User: The target is a bacterial ketosteroid isomerase-like protein: MEWFGGYSMILHSADNLIIHKSTKPGVIILEYEVHGVVHTTNKLYDNRFCSIITIKDRKIIHWRDYMDSLAVVLATS
The starting minibinder is: LKKLKNDPFYIRLAIILKEVIKVIEEDDDEEEVDIDENGRKYYEAVFTRSSGRKMYLYAYYDKNGEFNIEEPN

Predicted complex (target, then binder):
Amino acid sequence: MEWFGGYSMILHSADNLIIHKSTKPGVIILEYEVHGVVHTTNKLYDNRFCSIITIKDRKIIHWRDYMDSLAVVLATS
Amino acid sequence: LKKLKNDPFYIRLAIILKEVIKVIEEDDDEEEVDIDENGRKYYEAVFTRSSGRKMYLYAYYDKNGEFNIEEPN
């Protein structure tokens, strides 16, 4: 569900990237938008993501995404 | 290893990983970097799904300067 089976949609762009630092060392927060088309419905898909990323020892050790599930439902229904 | 260039979410992964790499390299003192068996710098990413499962990815720029993301087998 979270990336939708791999074949139901095609993303063509991402934009409006904003990077936030946090008070927790090594943790950054990214806001961005993605845009595409859902192949099965031929509807436009536009979503907003908030990615919380933890960097330690020059590696990404944790990555959590939040997004608008209503956008998914509307594009895939 | 599988390349993810044809993955429907590759654009999202690539943009995010490129920006994270910039942050890491801007704070880098060039002391220690992860090098794969082909002599390339690589970056590991852990992707936590809503279920709590983790997904591991490798990201790097190849010799032609092209960005790649691979999934371990």
Where do they meet?

Expert: The binder's first helix lies across the target's sheet, with I16, V20, V23 and I24 covering a patch that includes target Y32, I53, I55, I60 and W63. A binder strand pairs with the backbone of target I60, and target R58, K59 and D65 add charges. However believable they look, all structures and binding outcomes here are computed, not measured.

User: What do the binder substitutions P8W, D34Y and A45M do?

Expert: Together they are predicted to be neutral, so the start remains the baseline. Loop residue P8 only grazes the target, whereas W8 rests on target E2 and M9, but binder F9 loses target M9 and L11. Y34 brushes target K59, and M45 meets target I60 as alanine does.

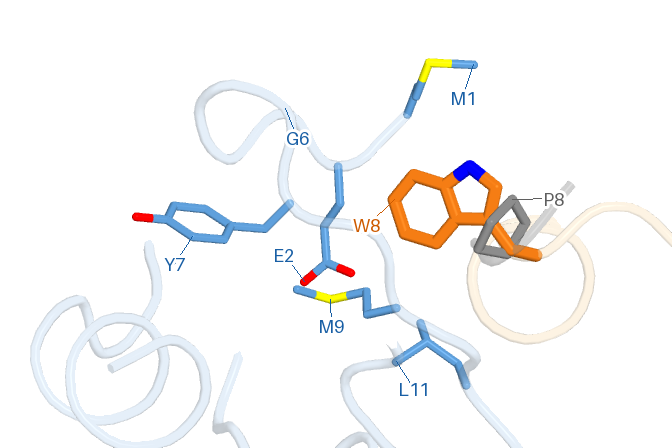
P8W near target E2, M9 and L11, with the old side chain gray, the new one orange and target residues blue. These views use one predicted model apiece and draw its polar contacts as dashes; the discussion ignores those that don't recur across predictions.

User: How about F9L, I24D and F47K?

Expert: This design comes out far behind in the prediction. It has no reliable placement, so its contacts are unknown. In the baseline, F9 touches target W3, F4, M9 and L11, I24 touches target I55 and R58, and F47 touches target W63. Putting aspartate against hydrophobic I55 may be costly, but no substitution is isolated.

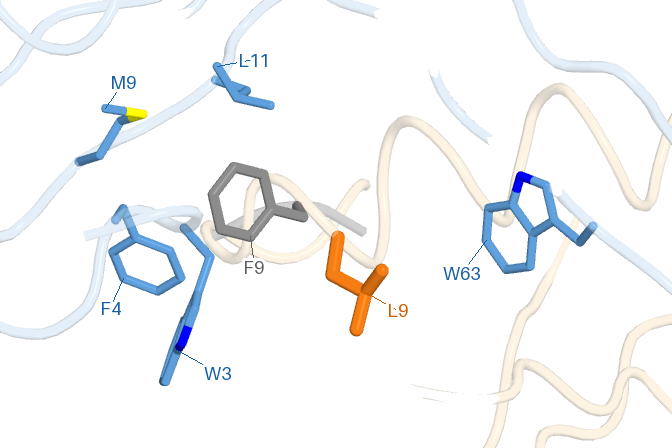
F9L with target W3, F4, M9 and L11.

User: And F9L with P8Y and E44Y?

Expert: The prediction is about level with the baseline. L9 gives up the phenylalanine's contacts, Y8 leans on target G6, and Y44 keeps the contact with target K59. Binder I11 and R12 pick up target L11, perhaps compensating for the missing ring.

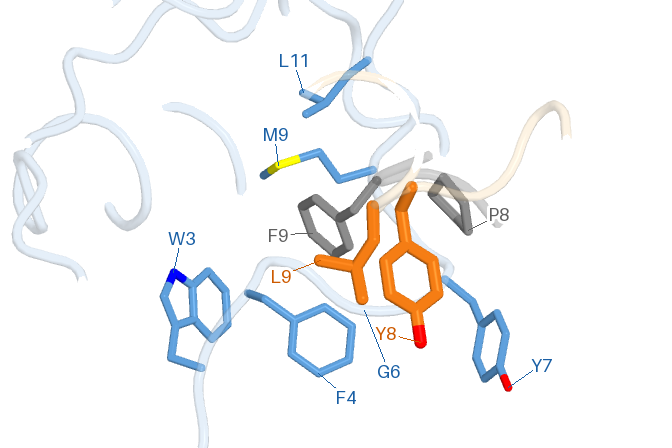
P8Y and F9L with target W3, F4, G6 and L11.

User: What does P8S do alone?

Expert: It is predicted to be neutral. Serine adds a hydrogen bond to the backbone of target M9, which proline's side chain cannot make, while binder F9 trades target M9 and L11 for W63.

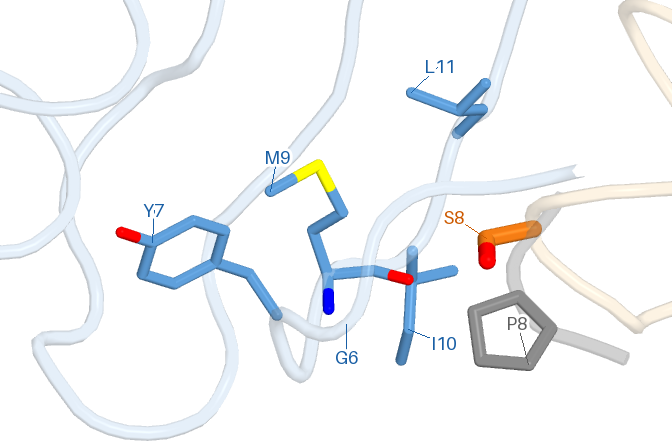
P8S beside target M9, I10 and L11.

User: What about V20E and R49Y?

Expert: The design is expected to be a far weaker binder, and no dependable pose emerges. V20 nestles among target I53, I55 and I60, whereas R49 only skims target E2. Burying a charge among isoleucines is the likelier cause.

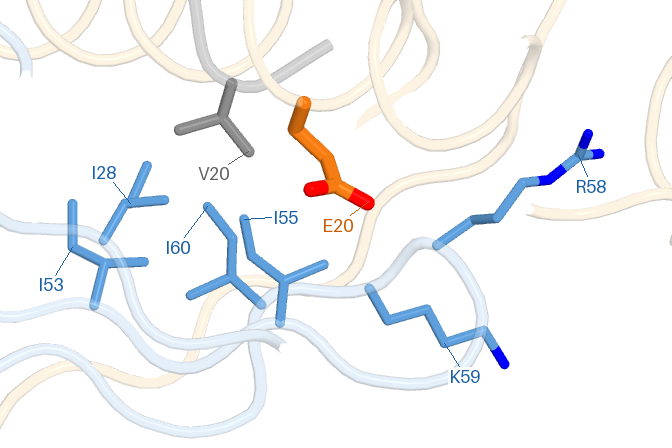
V20E with target I53, I55 and I60.

User: How do E19Y, E44I and T48G fare?

Expert: They are inferior by the score, with the binder's position uncertain. In the baseline, E19 lies against target L17, I19 and L30, E44 meets target K59, and T48 has no lasting contact. Tyrosine might crowd the helix face, or glycine might loosen the strand.

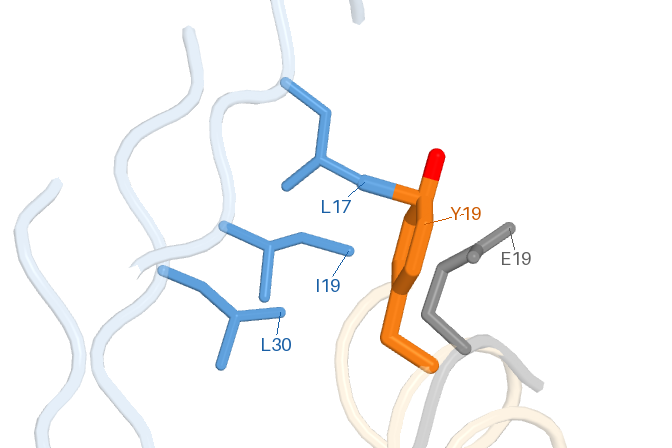
E19Y with target L17, I19 and L30.

User: And R12L, I24N and D34P?

Expert: These are predicted to be strongly deleterious, leaving no trustworthy pose. Leucine cannot reproduce R12's hydrogen bond to target Y32 or its salt bridge to target D65. Asparagine puts a polar group where I24 meets target I55, and proline may distort the loop. Any could contribute.

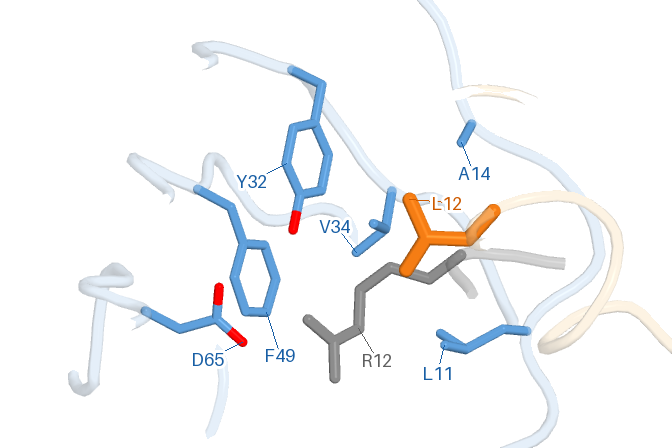
R12L with target Y32, V34, F49 and D65.

User: What happens with P8T?

Expert: It roughly ties with the baseline, which is still the start. Threonine hydrogen-bonds to the backbone of target M9 and touches target I10, but binder F9 again loses target M9 and L11. Gains and losses in this loop seem to cancel.

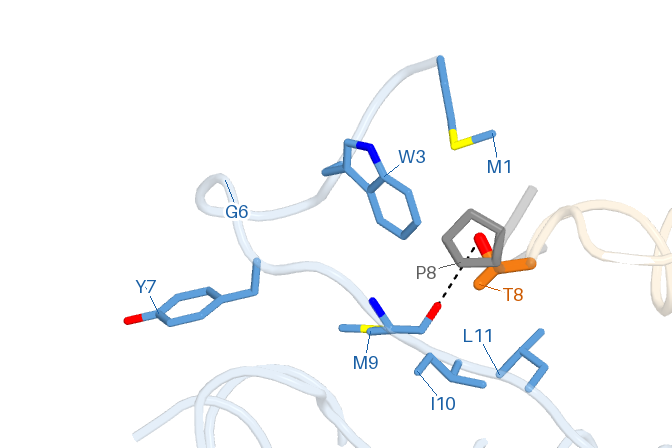
P8T near target M9, I10 and L11.

User: What about V33A and F47K?

Expert: This design comes out far ahead in the prediction and becomes the baseline. On the strand, K47 lies against target W63 as phenylalanine does and adds a salt bridge to target D65. Lysine's hydrocarbon stem and charged tip plausibly suit a ring beside an acid. However, A33 also eases away from target R58, so the credit cannot be divided.

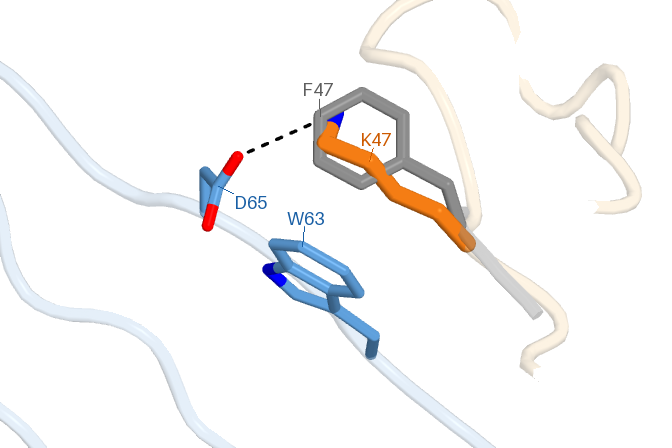
F47K with target W63 and D65.

User: How does E25S compare?

Expert: It is far inferior by the score. In the new baseline, helix residue E25 forms a salt bridge with target R58, while serine holds no stable contact. Losing that charge pair probably explains the drop.

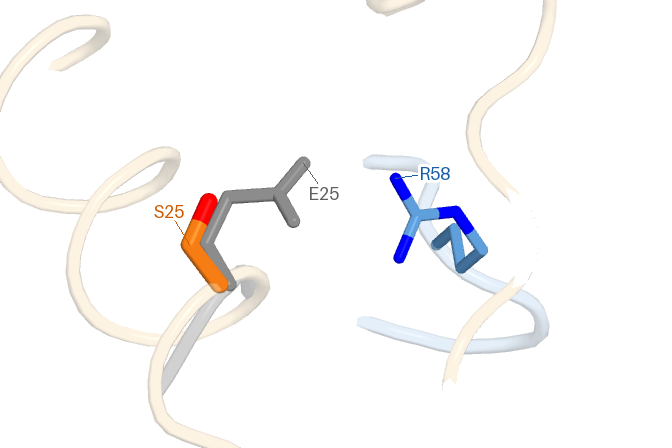
E25S beside target R58.

User: And E19A?

Expert: It is predicted to be beneficial and is carried forward. Here glutamate touches target L17 and L30, and alanine touches both plus target I19. A small, helix-friendly side chain probably suits this greasy patch better than a charge. Binder V46 also gains target I61.

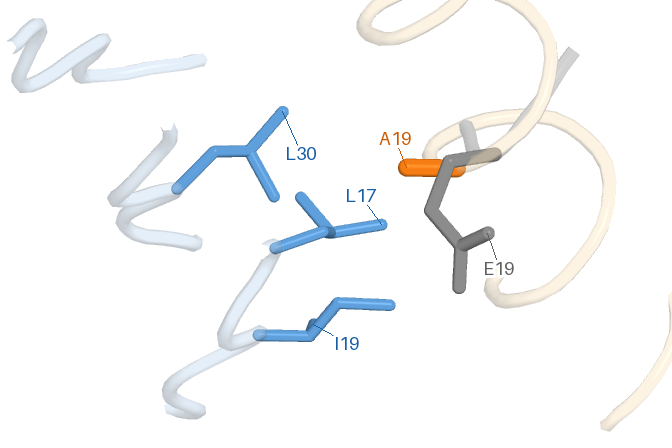
E19A with target L17, I19 and L30.

User: What do I11P, V23I and D28Y give?

Expert: The design is expected to be a stronger binder, and all three are kept. Where D28 has no persistent contact, Y28 lies against target I55 and R58 and hydrogen-bonds with both. P11 exchanges target A14 for H12, and I23 retains valine's partners. Tyrosine looks the likeliest contributor, though it is not tested alone.

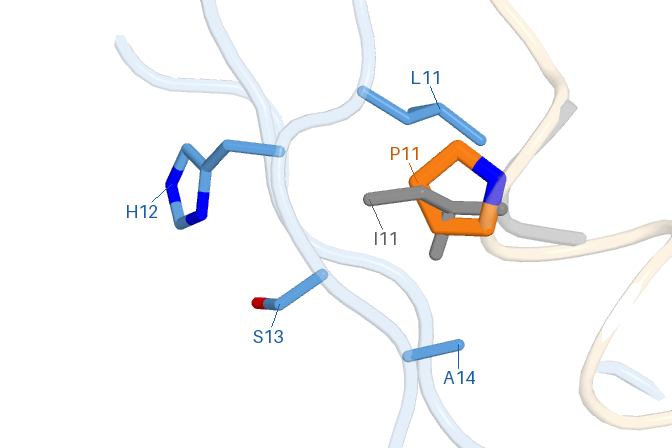
I11P with target L11, H12, S13 and A14.

User: What about K41W?

Expert: It falls far behind in the prediction, without a credible pose. Loop residue K41 sits near the like charge of target R58, so replacing it might seem helpful. The contacts do not explain this result.

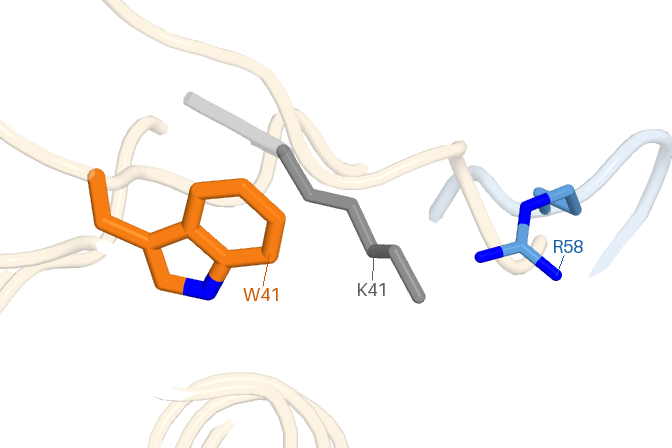
K41W laid onto the baseline's pose near target R58.

User: How about F9D, R12K and E25D?

Expert: They are predicted to be neutral and are not kept. K12 loses the hydrogen bond to target Y32 but still lies against Y32, V34 and F49 and pairs with target D65. D25 preserves the bridge to target R58, while D9 sheds most of phenylalanine's contacts. Conserving charge at 12 and 25 may cushion the change.

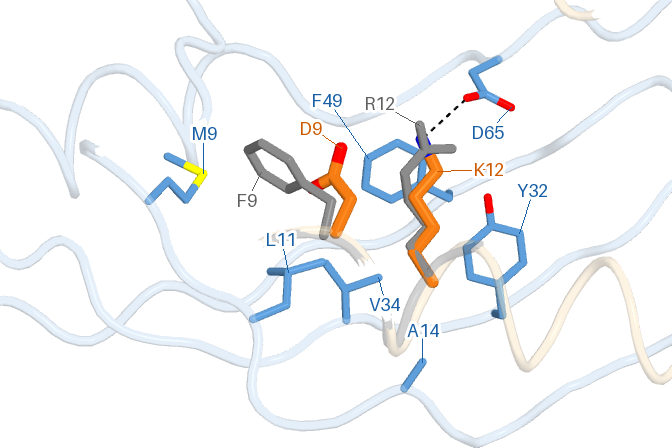
R12K and F9D with target L11, Y32, F49 and D65.

User: And A33Y with D34Q?

Expert: That pair is far inferior by the score. Y33 presses on target R58, which alanine only brushes, and Q34 loses D34's salt bridge to target K59. Either could matter. The earlier neutral design containing D34Y starts from a baseline without that bridge.

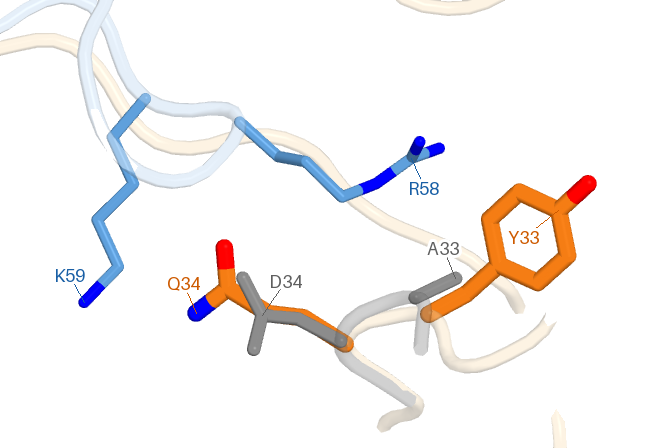
D34Q and A33Y with target R58 and K59.

User: What does I16V do?

Expert: It is superior by the score and joins the baseline. Valine keeps isoleucine's contacts with target L30, Y32 and W63. Binder V46 and T48 gain backbone hydrogen bonds to target W63, although binder R12 loses its hydrogen bond and salt bridge. The smaller side chain may let the strand settle closer.

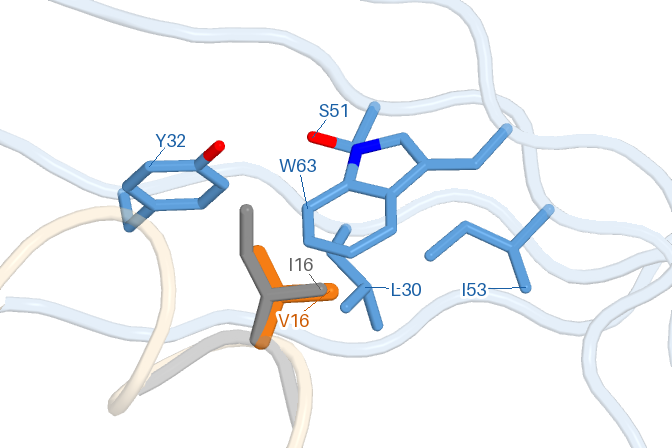
I16V with target L30, Y32 and W63.

User: Which design is best overall?

Expert: The one carrying I11P, I16V, E19A, V23I, D28Y, V33A and F47K comes out far ahead of the start, with a confidently predicted interface: LKKLKNDPFYPRLAIVLKAVIKIIEEDYDEEEADIDENGRKYYEAVKTRSSGRKMYLYAYYDKNGEFNIEEPN

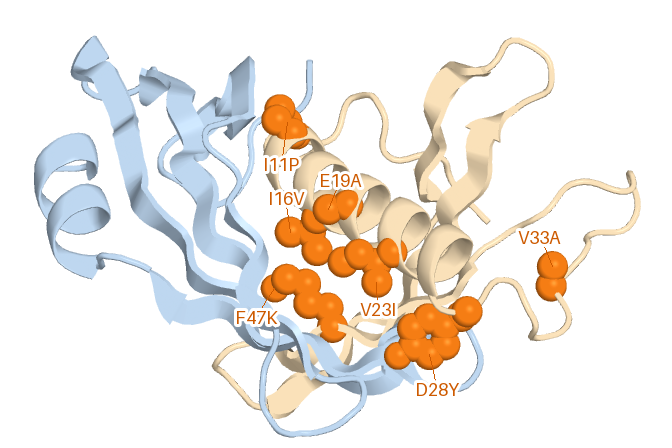
The final complex, with the target pale blue, the binder pale orange and the substituted side chains as orange spheres.

User: What does this target want from a binder?

Expert: The predictions favor a hydrophobic helix face, with compact side chains at 16 and 19 and aliphatic ones at 20, 23 and 24 against the target's isoleucines. Alongside it, binder strand residues 44, 46 and 48 pair with the backbone of target I60 and W63.

They also favor an acid at 25 for target R58 and a long basic side chain at 12 over target Y32 and F49. Combined substitutions support lysine at 47 for target W63 and D65, tyrosine at 28, a small residue at 33 and an acid at 34 for target K59. Binder positions 8 and 9 are tolerant. Avoid tryptophan at 41, losing the charge at 25 and, probably, polar residues at 20 and 24.